Q: What surface of the target does this binder cover?

A: A mostly helical patch on a DSBA-like thioredoxin domain-containing protein from Streptomyces, where exposed leucine and methionine side chains lie among charged, largely acidic residues.

Q: Here is the target: MDDAASRPVLDYWCELQCPDCHKAQHDLDVLRERYGERLEIRLRHFPLEKHKHAYAAAQAAEEAYEQGKGDEFAAAVLERHSELASRGEALLLDVARELGLDAEEFETALIDGRHLLMVDADQAEGKAIGVTGTPTYVIAGRRLDGGKSQEGLREQIEEIADGLLEGGRN

And the starting 79-residue minibinder: QFSEIEERLFELLKYDERFRRFFRYLLKVYIKNGGEDNEDFKKYVRAFRKRSKRYLDEDIEDIDFEKLFKKFIKEYEKQ

Folding the sequences together gives this model.
């Protein structure tokens, strides 16, 4: 529960078939290591219509979150994003099994629609705030577009996060 | 008055940020389409029920969404 700048949130609109989201993973890992629980990093779904397995991958990630390994699942799928493009659901199930998820429940969740609302909700919010591509970051109301170039973006995120955590010191 | 299931849903909304986003969007669909008879709202209610089943151990068939939404607005629409 956040009520002050002392608990900043980084939302990132991401799509698991996207090569640029794959490129972004290193910077996200650095941010996680630097800030730990002091910076909440939230994956927000933004499946791109041009990537035919993106929507299914978003639903799969939601099931992985329900089973407690959502960040690990998303990272593993992004590491293999080219394979997702060619294998689709087969890759998603392989990753779920490799992570030790309940594969039967996972497979059911991919087809019964339970995660449609979350995926659509994230996409609709992204569109409403001007997200047009992935990855797109939002922190403290600042939108930072990473789909074109990610040079310097992590440093901008760090500068904003440090300012929020310092509570306006100096 | 809220049923036992409705009260448990409010506990989820209180402590689960993803569930709050989920429910907030359901509210937006409800408002946009003028009530419970809309096909998009019905589709999302089915998704909501299936996802909530893991937390509630039962189907949530008798939910008064209008009543829930009024309470949600009071709790989460304040500035």
């Amino acid at each position: 529960m956040d009520d002050a700048a002392s608990r900043p949130v980084l939302d990132y609109w991401c799509e698991l078939q996207c090569p640029d989201c794959h490129k972004a993973q290193h910077d996200l890992d650095v941010l996680r290591e630097r800030y730990g629980e002091r910076l909440e990093i939230r994956l927000r779904h933004f499946p791109l219509e041009k990537h035919k397995h993106a929507y299914a991958a978003a639903q799969a990630a939601e099931e992985a979150y329900e089973q407690g390994k959502g960040d690990e699942f998303a990272a593993a799928v992004l590491e293999r994003h080219s394979e997702l493009a060619s294998r689709g659901e087969a890759l998603l199930l392989d990753v779920a099994r490799e992570l030790g998820l309940d594969a039967e429940e996972f497979e059911t969740a991919l087809i019964d629609g339970r995660h449609l609302l979350m995926v659509d909700a994230d996409q609709a919010e992204g569109k409403a705030i001007g997200v047009t591509g992935t990855p797109t970051y939002v922190i403290a109301g600042r939108r930072l577009d990473g789909g074109k170039s990610q040079e310097g973006l992590r440093e901008q995120i760090e500068e904003i996060a440090d300012g929020l955590l310092e509570g306006g010191r100096n | 008055q809220f049923s036992e299931i409705e009260e448990r849903l409010f506990e989820l909304l209180k402590y689960d940020e993803r569930f709050r986003r989920f429910f907030r969007y359901l509210l937006k669909v409800y408002i946009k389409n003028g009530g419970e008879d809309n096909e998009d709202f019905k589709k999302y209610v089915r998704a909501f029920r299936k996802r909530s089943k893991r937390y509630l151990d039962e189907d949530i068939e008798d939910i008064d969404f209008e009543k829930l939404f009024k309470k949600f607005i009071k709790e989460y629409e304040k500035q």

How do they meet?

A: Binder helices 2 and 3 lie over target Leu117 and Met118. All structures and binding effects here are computed, so experiments might show something different. Each variant is compared with its parent, the best design so far.

Q: What does R18K+A47S+K70E do to the binder?

A: Arg18 in helix 2 contacts target Glu62 and Tyr65, Ala47 in helix 3 touches target Arg114, and Lys70 in helix 4 has no lasting contact. The trio is predicted to boost binding and becomes the parent. Lys18 keeps the Glu62 salt bridge and touches target Met118, while Ser47 hydrogen-bonds to the target backbone at Gly113, Arg114 and Leu117. Those bonds may help, though this variant cannot separate the three mutations.

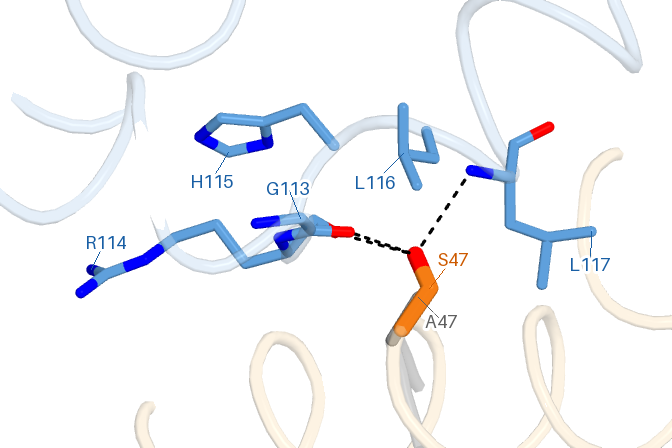
A47S beside target Gly113 to Leu117, with the old side chain gray, the new one orange and target residues blue. In every panel, a dashed line is a polar contact in that particular model; the text follows the consensus of the predictions, so the two can differ.

Q: And F41V?

A: Phe41, in helix 3, does not engage the target. Valine is predicted to boost binding and is kept. It makes no contact either, and although binder Arg51 now touches target Met118, the cause is unclear.

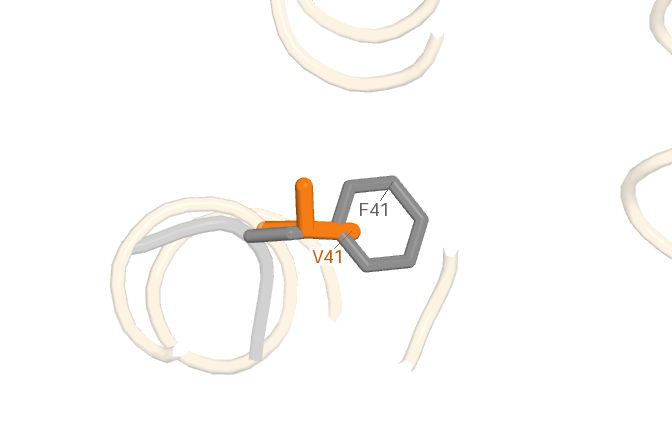
F41V, with no target residue close enough to draw.

Q: What about E17P+R21L+R51L?

A: All three original residues form salt bridges: Glu17 and Arg21 in helix 2 to target Arg42 and Asp122 respectively, and Arg51 in helix 3 to target Glu62 and Glu66. The combination is predicted to diminish binding sharply, and no reliable pose emerges. Lost charge pairs and a helix-disrupting proline could both contribute.

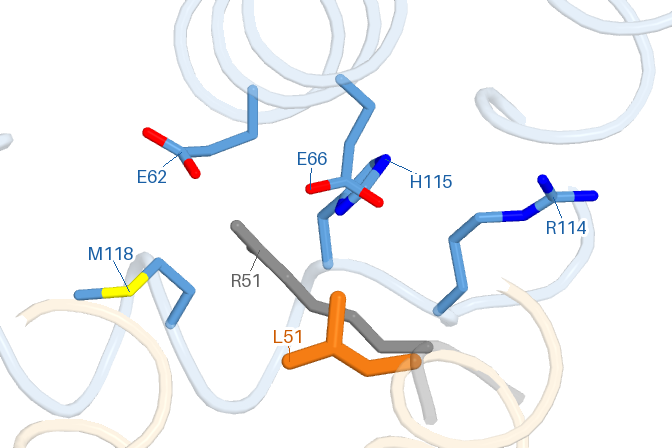
R51L laid onto the parent's pose, near target Glu62, Glu66 and His115.

Q: How does K18E fare?

A: Binder Lys18 pairs with target Glu62 and rests against Met118. Reversing its charge is predicted to diminish binding greatly. The binder cannot be placed with confidence, plausibly because glutamate repels the nearby target acids.

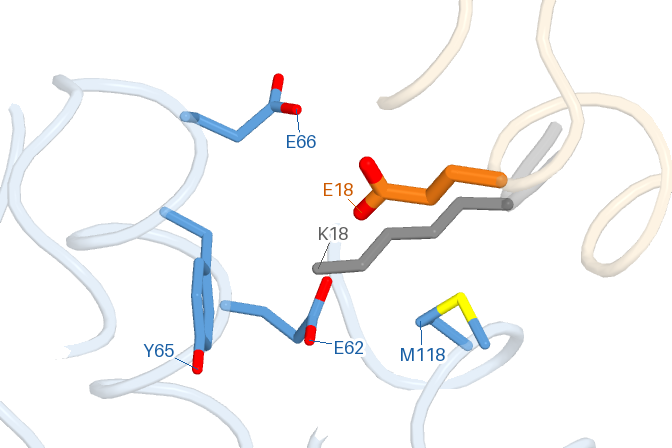
K18E laid onto the parent's pose, near target Glu62, Tyr65, Glu66 and Met118.

Q: And R54A?

A: Arg54 in helix 3 pairs with target Glu63 and touches Glu66, but lies near the target's positive Arg114. Predicted binding is essentially unchanged, so the parent stays. Alanine only grazes target Glu105 and Arg114; perhaps relief from repulsion offsets the lost attraction.

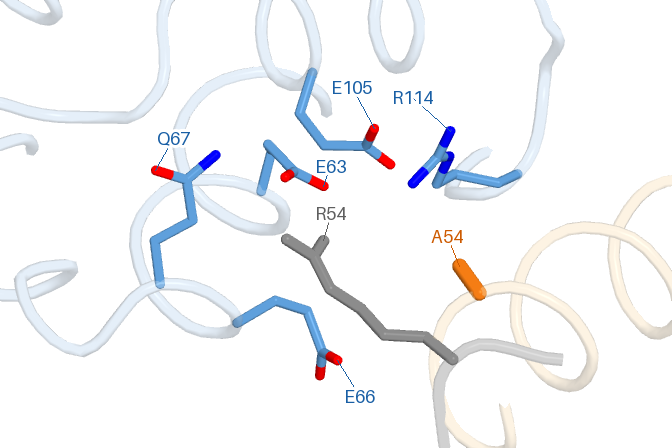
R54A beside target Glu63, Glu66, Glu105 and Arg114.

Q: What happens with K50S?

A: Lys50 in helix 3 lies against target Asp112 and Arg114. Serine is predicted to diminish binding markedly. It retains only the Arg114 contact and is probably too short to reach a neighboring acid.

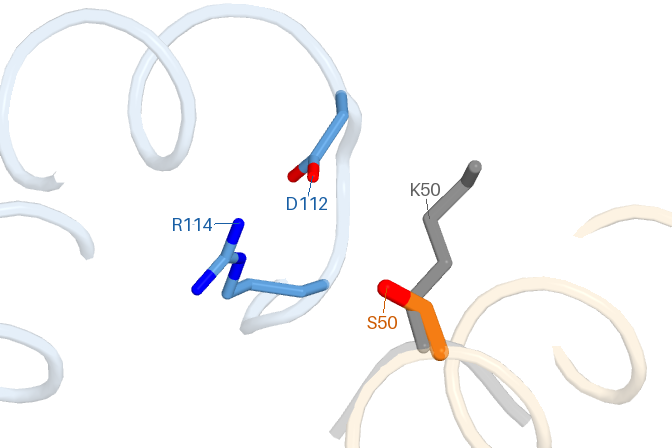
K50S beside target Asp112 and Arg114.

Q: And with R51Q?

A: Besides its two salt bridges, binder Arg51 hydrogen-bonds to target His115 and touches Met118. This mutation is predicted to diminish binding. Glutamine keeps the hydrogen bond and touches target Arg114 but loses both bridges, suggesting that charge matters here.

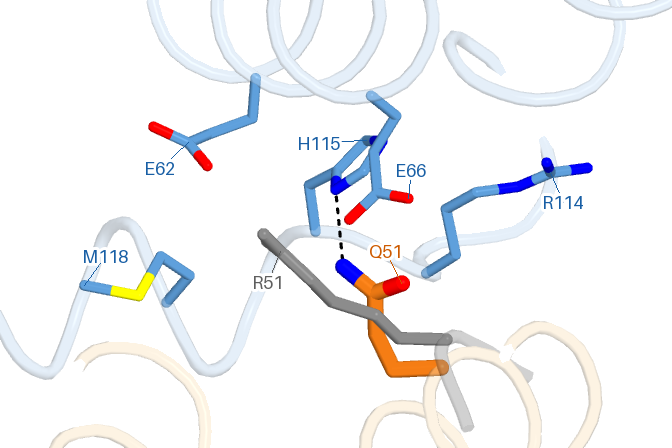
R51Q beside target Glu62, Glu66, Arg114 and His115.

Q: What does S47A do?

A: In the parent, Ser47 hydrogen-bonds to the target backbone at Gly113, Arg114, Leu116 and Leu117. Returning to alanine is predicted to diminish binding. It merely rests on Arg114, which supports a role for the serine hydroxyl in the earlier gain.

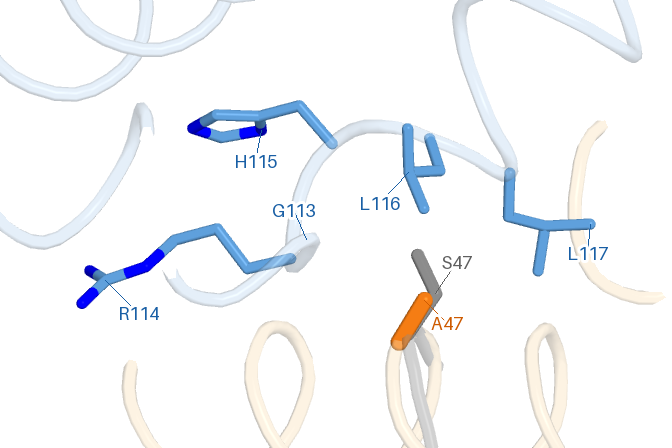
S47A beside target Gly113 to Leu117.

Q: How about R51F?

A: Binder Arg51 spans target Glu62, Glu66, His115 and Met118. An aromatic ring here is predicted to diminish binding severely. Phenylalanine touches only His115, likely leaving the acids poorly compensated, even though binder Lys18 now reaches Glu66.

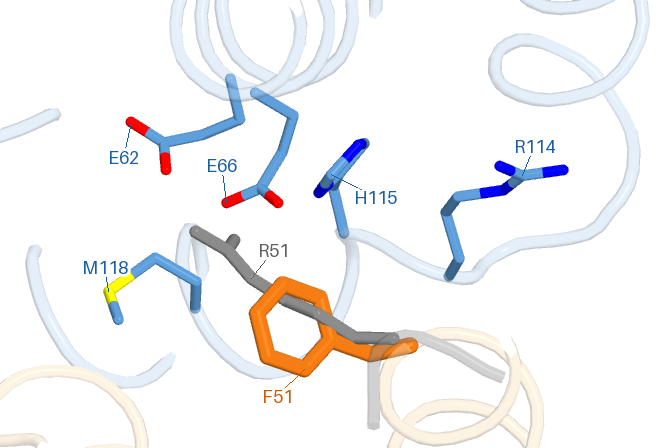
R51F beside target Glu62, Glu66, His115 and Met118.

Q: And F10L?

A: Phe10 sits in helix 1 without any persistent target contact. Leucine is predicted to boost binding, making this variant the parent. It also stays off the target, so the contacts do not explain the gain.

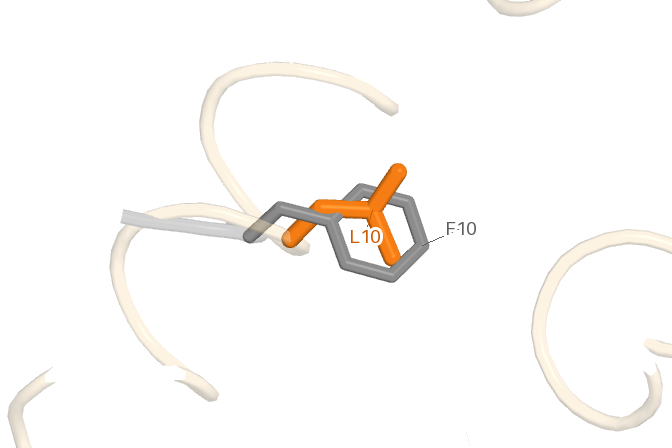
F10L, with no target residue near enough to show.

Q: What comes of R21L+K50H+D59I?

A: Binder Arg21 pairs with target Asp122 and touches Arg44 and Met118. Binder Lys50 contacts target Arg114 and hydrogen-bonds to the Asp112 backbone, while Asp59, in a binder loop, has no target partner. Together the mutations are predicted to diminish binding steeply. Leu21 just brushes Arg44, His50 keeps both neighbors without the hydrogen bond, and Ile59 adds no contact. Losing polar interactions with little in return is a likely cause.

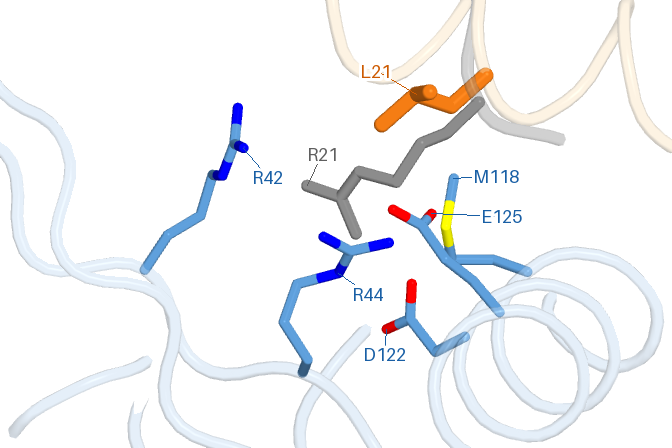
R21L beside target Arg42, Arg44, Met118 and Asp122.

Q: And E17F+F22N+Y44R?

A: Binder Glu17 pairs with target Arg42, Phe22 in helix 2 covers target Leu117 and Met118, and Tyr44 in helix 3 touches Leu117 and hydrogen-bonds to target Asp120. This set is predicted to diminish binding greatly, leaving no dependable pose. Stripping two aromatic rings from around Leu117 may be costly, but no single mutation can be blamed.

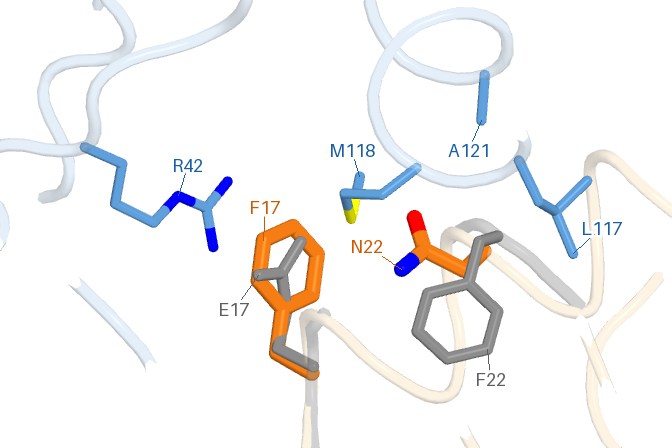
E17F+F22N laid onto the parent's pose, near target Arg42, Leu117, Met118 and Ala121.

Q: What does R21L do alone?

A: Binder Arg21 reaches target Asp122 despite the target's nearby Arg42 and Arg44. Leucine is predicted to diminish binding sharply. No trustworthy pose results, suggesting that the parent's arrangement relies on that salt bridge.

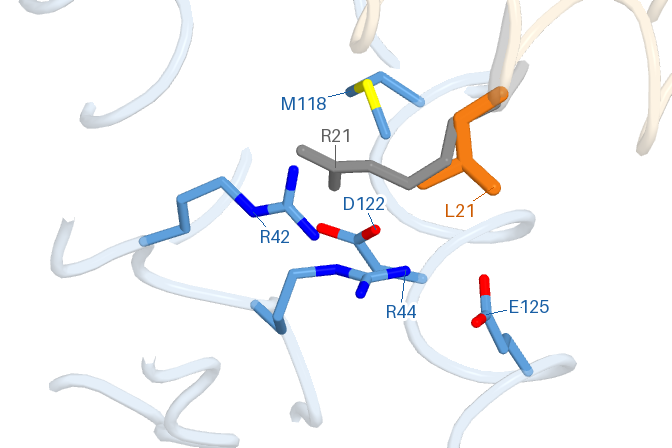
R21L laid onto the parent's pose, near target Arg42, Arg44 and Asp122.

Q: And R51L alone?

A: Binder Arg51 still bridges target Glu62 and Glu66. The swap is predicted to diminish binding heavily, with the binder's placement uncertain. As with glutamine and phenylalanine, the missing positive charge is the probable cause.

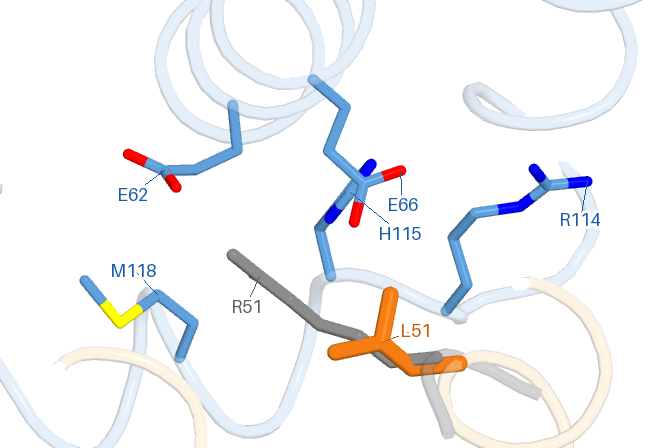
R51L beside target Glu62, Glu66 and His115.

Q: How does Y25I fare?

A: Tyr25 in helix 2 lies across target Leu117, Asp120, Ala121 and Ala124. Isoleucine is predicted to diminish binding severely and yields no convincing pose. The smaller side chain may be unable to cover that stretch in the parent's orientation.

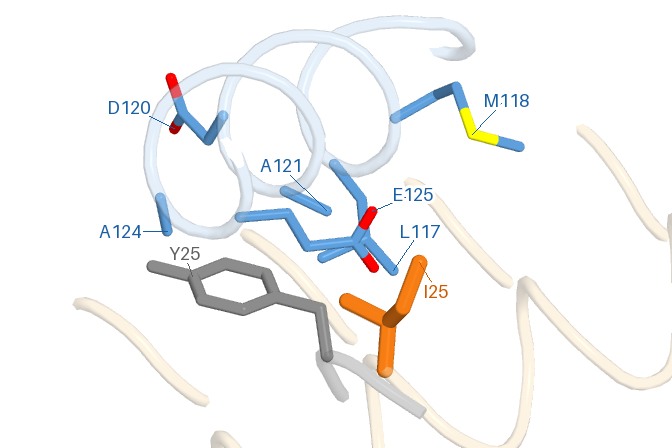
Y25I beside target Leu117, Asp120, Ala121 and Ala124.

Q: And R21L+Y25I+K50H?

A: Binder Arg21 pairs with target Asp122, Tyr25 covers the target helix around Ala121, and Lys50 contacts target Asp112 and Arg114. The combination is predicted to boost binding and becomes the parent.

The pose shifts. Leu21 now rests on target Ala121 and Glu125, Ile25 on target Leu117, Asp120 and Ala121, and His50 hydrogen-bonds to target Glu66. Binder Glu17 leaves target Arg42, while binder Lys18 moves from target Glu62 to Asp122. R21L and Y25I are each very costly alone, so the mutations seem to depend on one another, perhaps allowing a new fit in which Lys18 takes over Arg21's salt bridge.

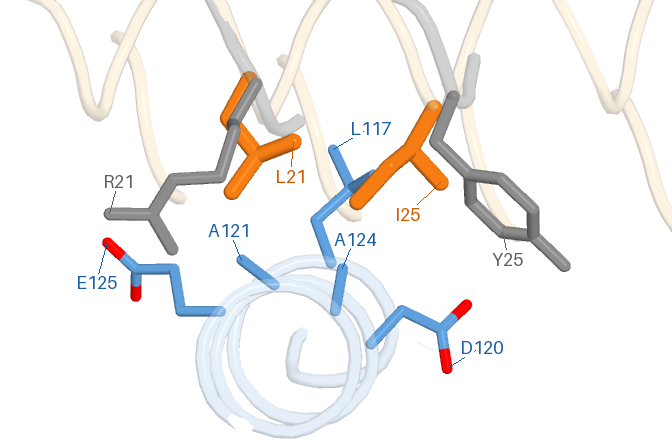
R21L+Y25I with the old binder laid onto the new pose, near target Leu117, Asp120, Ala121 and Glu125.

Q: Which design is best overall?

A: The one carrying F10L+R18K+R21L+Y25I+F41V+A47S+K50H+K70E, a set predicted to boost binding greatly over the start. Its sequence is: QFSEIEERLLELLKYDEKFRLFFRILLKVYIKNGGEDNEDVKKYVRSFRHRSKRYLDEDIEDIDFEKLFEKFIKEYEKQ

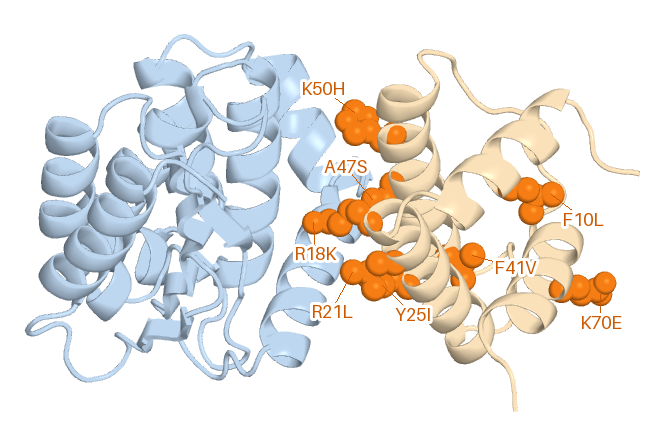
The final complex, with the target pale blue, the binder pale orange and side chains that differ from the start as orange spheres.

Q: What does this target want from a binder?

A: The predictions favor hydrophobic cover over target Leu117, Met118 and Ala121, supplied by binder Leu21, Phe22, Ile25, Tyr44 and Phe48. They also favor a small hydroxyl at binder position 47 to bond with the target backbone. The surrounding acids suit positive or hydrogen-bonding partners: binder Lys18 for target Asp122 and Glu125, Tyr44 for target Asp120, and His50 and Arg54 for target Glu66. Binder Leu10 and Val41 are preferred without an evident contact.

In the earlier pose, the predictions disfavor an acid at binder position 18, alanine at 47, serine at 50 and every neutral replacement tried for Arg51, although that arginine is not among the final contacts. They also disfavor introducing Leu21 or Ile25 singly: the two are favored only as a package with His50.